# Mutating a minibinder against an NlpC/P60 domain protein

The target is an NlpC/P60 domain-containing protein from Candidatus Yanofskybacteria.

Target sequence: MLKLLFKKNYLTQIENSAKGENHLFRNFYIEKQGEIEDSLEDGRNSCAVMVSYILYSFNSLLEFLGKKRWIRFIHMTVISTEKDMIENGWHEIKEVKPGAVIIWEEKIGRWDNLLHRHIGFYVGDGMAISNDSKGKGFPFRHPVEQPSTIDTAPRKVKKILWHPILDD

Starting minibinder: NGEEEFFFWYMGHEIDSLKERFGLNKVVMKLLDSLEKAVSSRDLSVVEGEYNYLKDVLDKGDLSDLEKKGVKDMIDIASIVVDFLKKQ

Modelled complex:
Amino acid sequence: MLKLLFKKNYLTQIENSAKGENHLFRNFYIEKQGEIEDSLEDGRNSCAVMVSYILYSFNSLLEFLGKKRWIRFIHMTVISTEKDMIENGWHEIKEVKPGAVIIWEEKIGRWDNLLHRHIGFYVGDGMAISNDSKGKGFPFRHPVEQPSTIDTAPRKVKKILWHPILDD
Amino acid sequence: NGEEEFFFWYMGHEIDSLKERFGLNKVVMKLLDSLEKAVSSRDLSVVEGEYNYLKDVLDKGDLSDLEKKGVKDMIDIASIVVDFLKKQ
Repeated sequence: MLKLLFKKNYLTQIENSAKGENHLFRNFYIEKQGEIEDSLEDGRNSCAVMVSYILYSFNSLLEFLGKKRWIRFIHMTVISTEKDMIENGWHEIKEVKPGAVIIWEEKIGRWDNLLHRHIGFYVGDGMAISNDSKGKGFPFRHPVEQPSTIDTAPRKVKKILWHPILDD
Repeated sequence: NGEEEFFFWYMGHEIDSLKERFGLNKVVMKLLDSLEKAVSSRDLSVVEGEYNYLKDVLDKGDLSDLEKKGVKDMIDIASIVVDFLKKQ
């Protein structure tokens, strides 16, 4: 008998995204007004695309299960990623559990006085995986409260998103 | 068509990026909501009106330096959308 281990595949892909120097989410090139630019700034702006790309990759398996897609698009912002997830059956929960998507509290940048947002995955045992946007520019495994190799100050979790298919 | 859908997806990203960065600034957020509505209309005269309005807001000088930065970015977005819609 054939059985799709959906959650196992999901959690495994999250873990594998942080193995080695995974540059899959590093760049997005566009030509704008005759000039080529990288919207992801060589991994410096990649946390949302990492999460949305991974979620998007499971849409075809969800279709085989007769389930609604997880996310409609790949996104380059936390705001658009969260909105799309909510519209597609993700909801807030109070406690982290493996496979949850974490949105950290905003930080006001010391040099620009603008908000900086961050998103990633909870993987259990107090650990998360997210893109090291201000540091190495690729996904890494880290304590939930320390989502940057450069800024080591603790950062609080603001929101935890969950999808019912992950309950079983 | 796909070129149009990609363009407005990307310009939506530009607006969302400003919303992320300026989320605590009431003046900028109100202007961003107005810009988002104008761009979403995909109507040249509506977006041209928004472009002109944003230039007026910038010229009045009531804004902080940070708010001016946000409004200049919004003007750039509106300008790019106007140029795209004129080619339609």

All structures and binding effects described here are computed, not measured.

## Trial 1: Glu14Gln, Glu20Ser, Phe22Met

Together, Glu14Gln, Glu20Ser and Phe22Met in binder helix 1 are predicted to impair binding severely. Neutral Gln14 gives up a salt bridge to the target's Lys32, and Met22 only grazes target Leu114, where Phe22 packed. Glu20 lay against target Thr77, Val78, Ile79 and Arg117, hydrogen bonding to the Val78 and Ile79 backbone; the short serine keeps only Arg117. Any of these losses could matter. The starting design remains the template, the running best on which each trial builds.

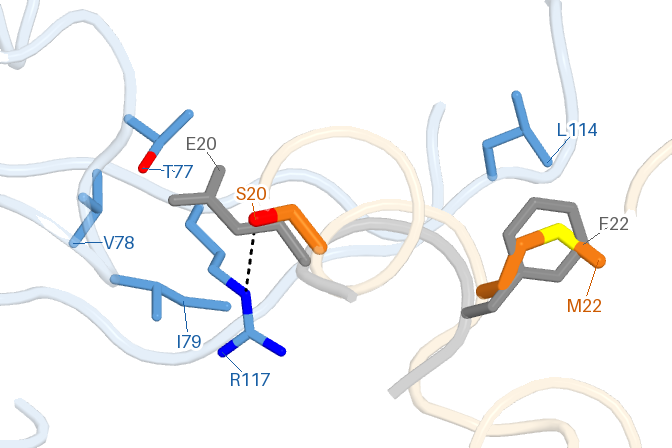
Glu20Ser and Phe22Met beside target Thr77, Val78, Ile79, Leu114 and Arg117, with old side chains gray, new ones orange and target residues blue. The close-ups each come from a single predicted structure, whose polar contacts are dashed; the discussion ignores those that don't recur across predictions.

## Trial 2: Glu14Asp, Glu20Ser, Leu24Met

The combination of Glu14Asp, Glu20Ser and Leu24Met is expected to reduce affinity, and is dropped. Asp14 preserves the salt bridge to target Lys32, but Ser20 trades the glutamate's contacts for hydrogen bonds to the target's Leu115 backbone. Met24, in the loop after helix 1, keeps target Ile108 and loses Leu115. The binder also shifts, pulling its Phe22 and Leu66 off target Leu114, so no single cause stands out.

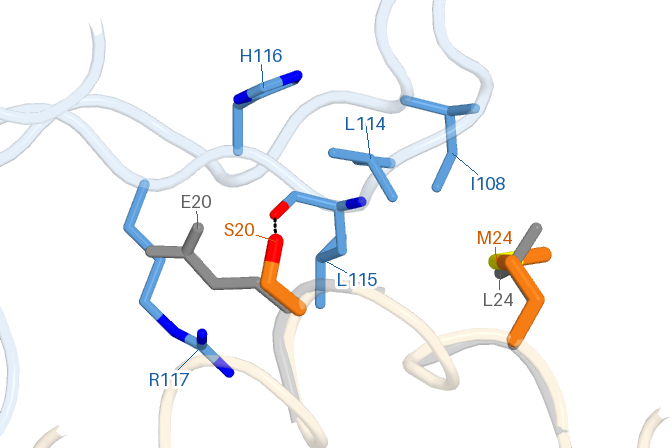
Glu20Ser and Leu24Met near target Ile108, Leu114, Leu115 and Arg117, with the old binder laid onto the new pose.

## Trial 3: Asp76Glu

Asp76Glu, in binder helix 4, is predicted to be harmless but brings no clear gain. The aspartate has no lasting contact with the target, and the longer glutamate merely brushes its Lys32 and Gln33. The template keeps Asp76.

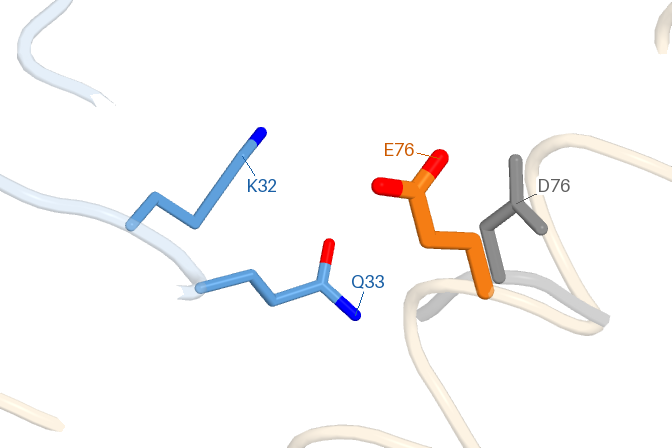
Asp76Glu with target Lys32 and Gln33.

## Trial 4: Ser17His, Glu20Leu, Arg21Val

Ser17His, Glu20Leu and Arg21Val are jointly predicted to be very harmful, and none is kept. His17, like the serine, hardly reaches target Thr77. Leu20 packs on target Arg117 but cannot reproduce the glutamate's hydrogen bonds to the Val78 and Ile79 backbone. Val21 still meets target Leu114, while the backbone hydrogen bond to target Leu115 passes from binder position 21 to 20. Binder Phe22 and Leu66 lose Leu114, suggesting that this end of the helix is seated less well.

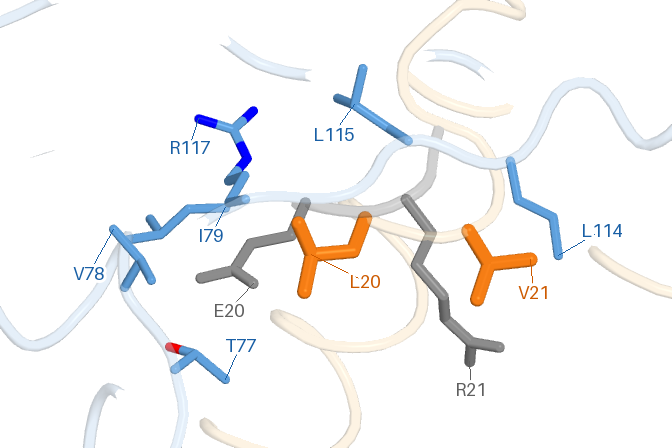
Glu20Leu and Arg21Val among target Thr77, Val78, Ile79, Leu114, Leu115 and Arg117.

## Trial 5: Trp9Phe

With Trp9Phe in helix 1, predicted binding is essentially unchanged. The tryptophan rests on the target's Phe28 and Met76, whereas the smaller ring settles against target Phe73. One hydrophobic contact apparently substitutes for another. Trp9 stays.

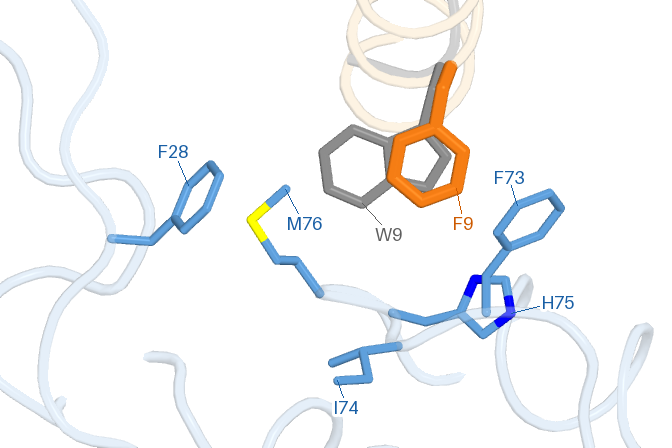
Trp9Phe with target Phe28, Phe73 and Met76.

## Trial 6: Phe6Tyr

Phe6Tyr, early in helix 1, is predicted to impair binding. Phe6 packs against the target's Phe28 and Ile30, and the tyrosine holds only Phe28. Its added hydroxyl finds no hydrogen bond partner on the target and may be a poor match for this nonpolar patch. The template retains phenylalanine.

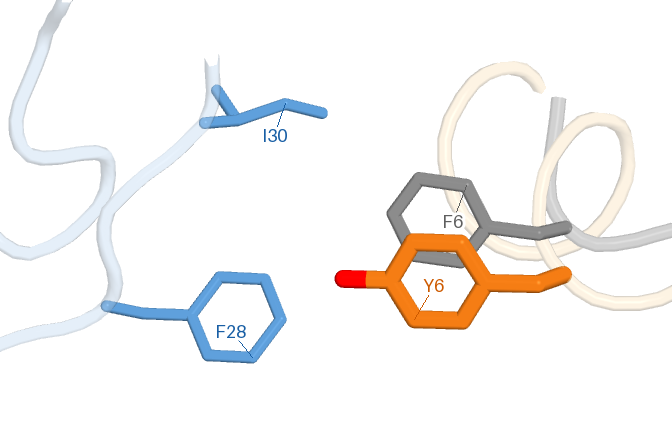
Phe6Tyr beside target Phe28 and Ile30.

## Trial 7: Trp9Leu, Phe22Ala, Leu66Ser

Making Trp9Leu, Phe22Ala and Leu66Ser at once is expected to reduce affinity sharply. No reliable bound structure emerges, so the new contacts cannot be described. In the template, Trp9 covers target Phe28 and Met76, while Phe22 and helix 4's Leu66 share target Leu114. Shrinking all three plausibly strips hydrophobic support from both ends of the interface. The set is discarded.

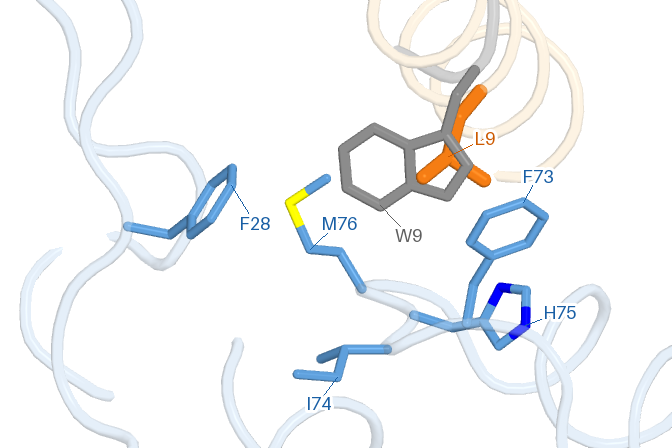
Trp9Leu with target Phe28, Phe73, Ile74, His75 and Met76.

## Trial 8: Leu66Met

Leu66Met is predicted to be neutral. The methionine packs on target Leu114 as the leucine does, so this helix 4 position seems to accept either similarly sized hydrophobic side chain. The template is unchanged.

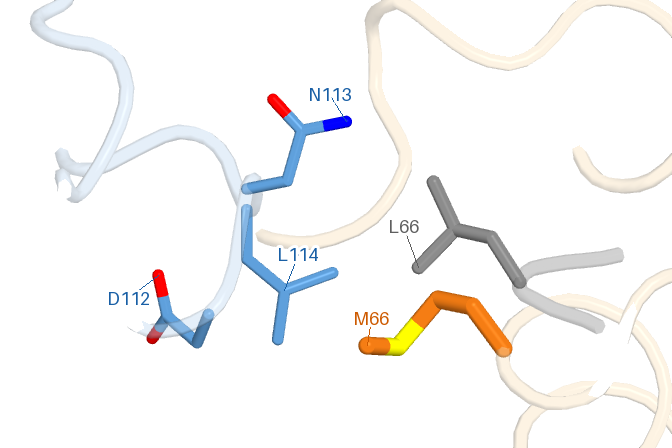
Leu66Met near target Asp112, Asn113 and Leu114.

## Trial 9: His13Glu

His13Glu, in the middle of helix 1, is expected to enhance affinity. The histidine only packs on target Met76. Glutamate keeps that contact, adds packing on target His75, and hydrogen bonds to His75, Ser80 and the Met76 backbone. A flexible carboxylate likely suits this cluster of hydrogen bond donors. Binder Tyr10 and Asp16 also gain packing on target Phe28 and Ile79, respectively. Glu13 enters the template.

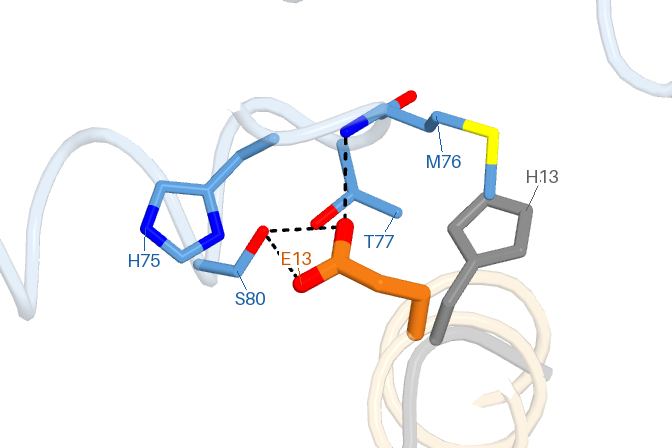
His13Glu with target His75, Met76, Thr77 and Ser80.

## Trial 10: Asp16Glu

Asp16Glu is predicted to be harmful, although it conserves the charge. In the current template, helix 1's Asp16 packs on target Thr77 and Ile79 and forms a salt bridge with target Lys83. Glutamate retains only Thr77, perhaps because the extra methylene carries its carboxylate out of position. Asp16 is kept.

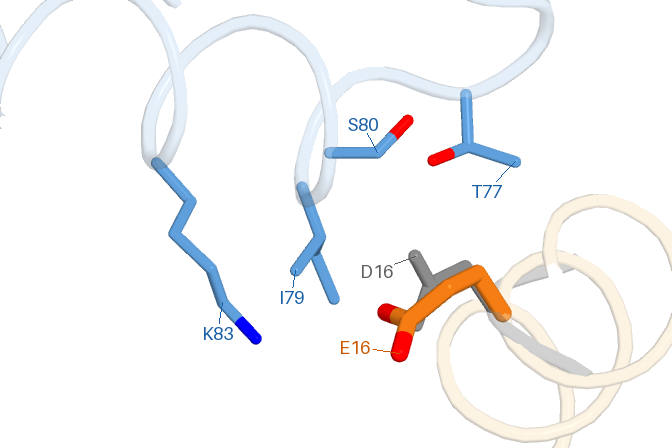
Asp16Glu beside target Thr77, Ile79, Ser80 and Lys83.

## Trial 11: Glu13Arg

A large drop in affinity is expected from Glu13Arg. The arginine still packs on target Met76 and finds the backbone of target Ser39, but the hydrogen bonds to His75, Ser80 and the Met76 backbone vanish. Binder Tyr10 and Asp16 each lose a packing contact too. Arginine's side chain donates hydrogen bonds, and this site appears to want an acceptor. Glu13 remains.

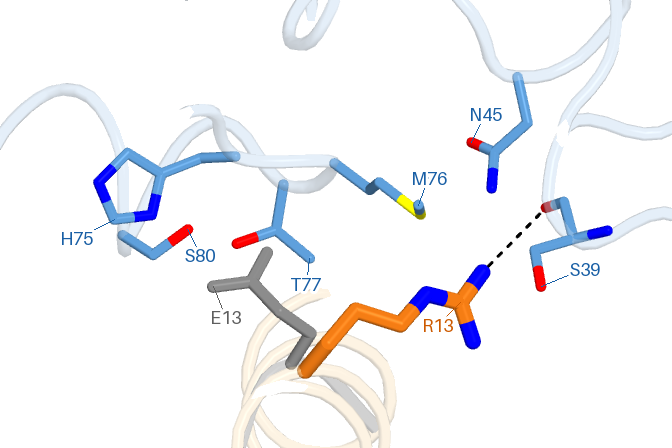
Glu13Arg with target Ser39, His75, Met76 and Ser80.

## Trial 12: Ser17Gln, Arg21Phe, Phe22Tyr

Ser17Gln, Arg21Phe and Phe22Tyr are together predicted to improve binding. Where the serine scarcely met target Thr77, the longer Gln17 packs on it and hydrogen bonds to target Asn45. Phe21 preserves the arginine's packing on target Leu114 and its backbone bond to Leu115, and adds contact with His116. Tyr22 stays on Leu114, although binder Leu66 leaves it. Binder Glu13 gains a hydrogen bond to the target's Thr77 backbone. The fuller fit may explain the gain, but the credit cannot be divided. All three mutations join the template.

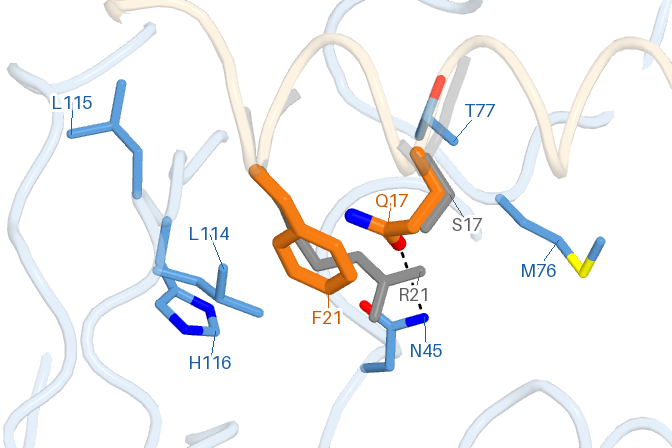
Arg21Phe and Ser17Gln among target Asn45, Thr77, Leu114, Leu115 and His116.

## Trial 13: Glu20Leu

On its own, Glu20Leu is predicted to impair binding greatly. Leucine packs on target Ile79, Leu115 and Arg117, yet forfeits the hydrogen bonds to the Val78 and Ile79 backbone, and binder Gln17 loses its bond to target Asn45. The glutamate probably caps exposed backbone NH groups at the start of the target's short helix, which nonpolar packing cannot do. That reading also fits the earlier serine and leucine variants. Glu20 stays.

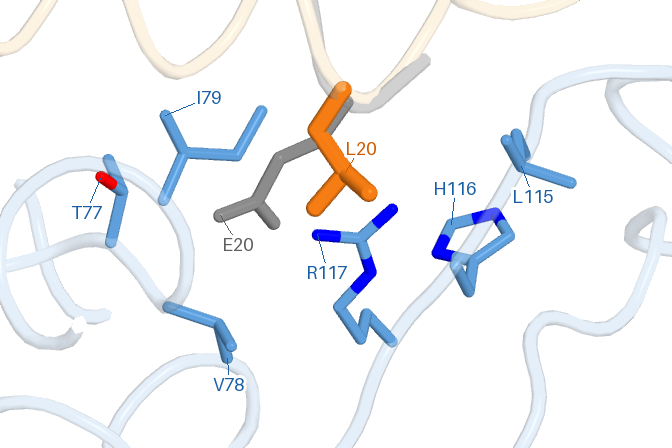
Glu20Leu with target Thr77, Val78, Ile79, Leu115 and Arg117.

## Trial 14: Leu24Asn

Leu24Asn leaves expected affinity about where it was. The polar asparagine lies against target Leu115 just as the leucine does, and binder Leu66 regains target Leu114. This loop position seems not to need a hydrophobic side chain, but the mutation is not carried forward.

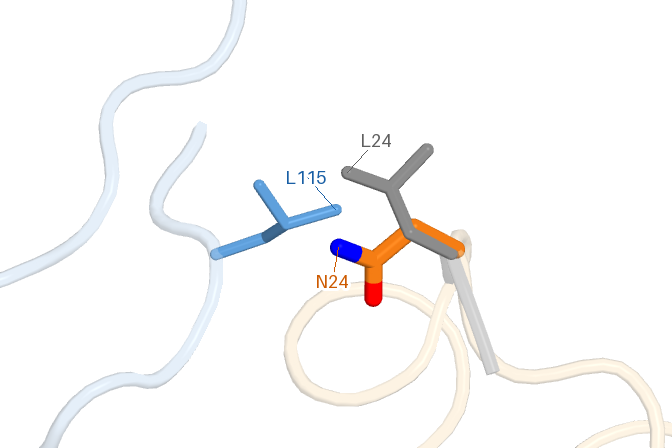
Leu24Asn beside target Leu115.

## Trial 15: Phe6Glu, Asp16Asn, Leu24Phe

Combined, Phe6Glu, Asp16Asn and Leu24Phe are predicted to be highly harmful. Glu6 has no stable contact where the phenylalanine packed on target Phe28. Asn16 keeps target Thr77 but loses Ile79, while Phe24 maintains the contact with target Leu115. The losses at binder positions 6 and 16 are the likelier causes, though neither is isolated here. The template stands.

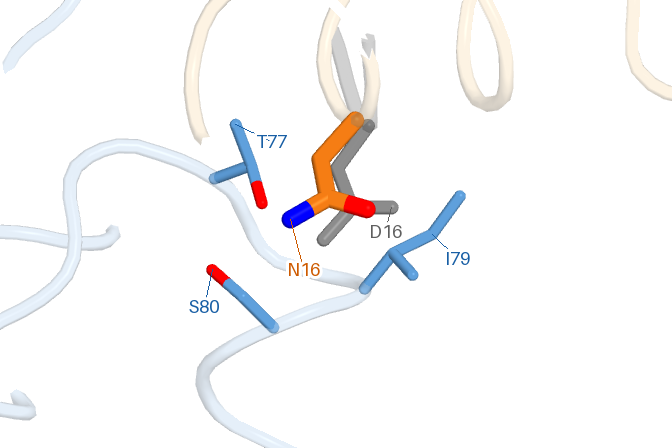
Asp16Asn near target Thr77, Ile79 and Ser80.

## Trial 16: Ile80Val

Ile80Val, in binder helix 4, is predicted to be harmless. Valine is one carbon smaller yet still packs on the target's Lys32 and Gln33, so that carbon appears dispensable. With no clear benefit, the template keeps isoleucine.

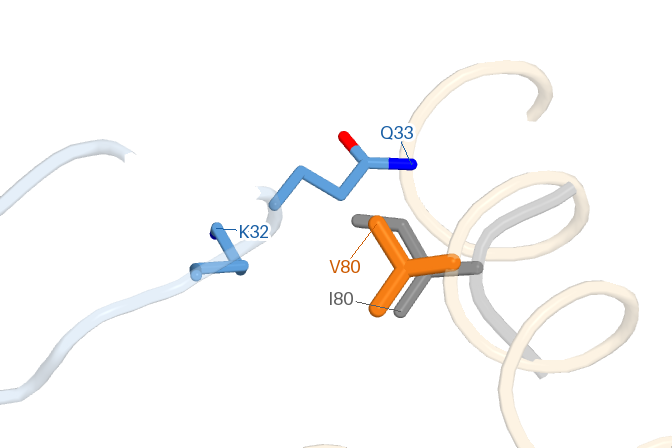
Ile80Val with target Lys32 and Gln33.

## Trial 17: Asp76Glu

Repeated on the current template, Asp76Glu again makes little difference to predicted binding. The aspartate has no persistent target contact, and the glutamate just skims target Gln33, consistent with a position on the fringe of the interface. It is not adopted.

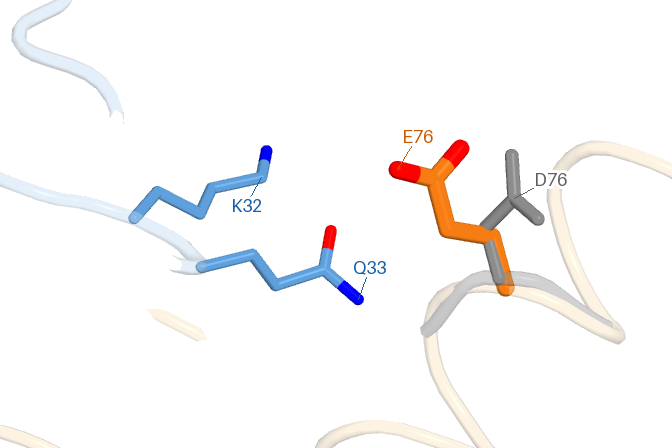
Asp76Glu near target Lys32 and Gln33.

## Trial 18: Glu13Lys, Lys19Trp, Tyr22Arg

Glu13Lys, Lys19Trp and Tyr22Arg are expected to reduce affinity substantially as a set. Lys13 packs on target Met76 but makes none of the glutamate's hydrogen bonds, and binder Gln17 loses target Asn45. Trp19, like the lysine, only grazes target Ile79 and Arg117, and Arg22 still rests on target Leu114. Given Glu13Arg, position 13 is the leading suspect, though the others may contribute. None is kept.

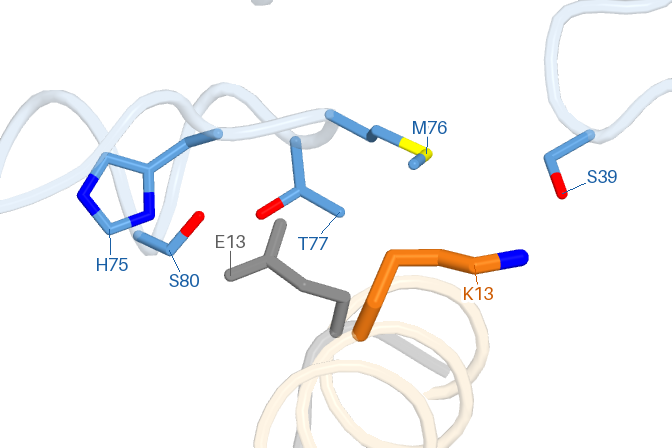
Glu13Lys with target Ser39, His75, Met76, Thr77 and Ser80.

## The resulting design

The best design is the template from trial 12, carrying His13Glu, Ser17Gln, Arg21Phe and Phe22Tyr. It is predicted to bind far better than the starting design, with a confidently modelled interface.

Final sequence: NGEEEFFFWYMGEEIDQLKEFYGLNKVVMKLLDSLEKAVSSRDLSVVEGEYNYLKDVLDKGDLSDLEKKGVKDMIDIASIVVDFLKKQ

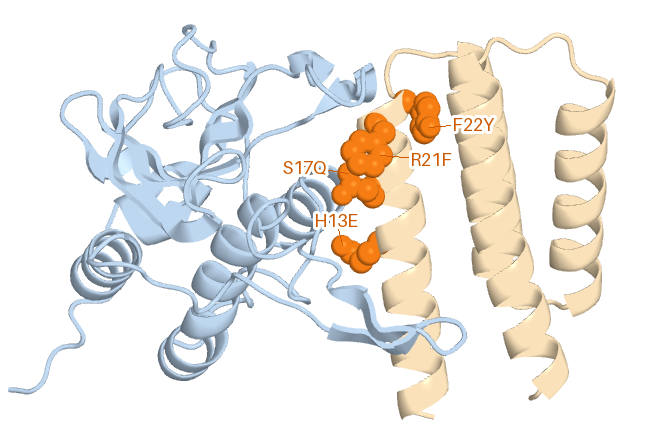
The whole final complex, with the target pale blue, the binder pale orange and the side chains that differ from the start as orange spheres.

## What this target wants from a binder

The predictions favor an interface carried by helix 1, with a polar middle and aromatic ends. Glutamates at binder positions 13 and 20 have the strongest support: Glu13 hydrogen bonds to target His75, Ser80 and the Met76 and Thr77 backbone, and Glu20 to the Val78 and Ile79 backbone. Between them, the short Asp16 is preferred over glutamate.

At one end, the target's Phe28 patch favors phenylalanine at binder position 6 and accepts tryptophan or phenylalanine at 9. Binder Tyr10 hydrogen bonds to target Glu37 and Ser39, and Glu14 pairs with target Lys32, but neither is tested alone. At the other end, binder Phe21 and Tyr22 cover target Leu114 and are favored as a set with Gln17, which reaches target Asn45. Binder positions 24, 66, 76 and 80 tolerate the single substitutions tried, without clear gain.

The predictions argue against a positive charge at binder position 13, a side chain at 20 that cannot hydrogen bond to the target's Val78 and Ile79 backbone, polar groups at 6, and shrinking several hydrophobic contacts at once.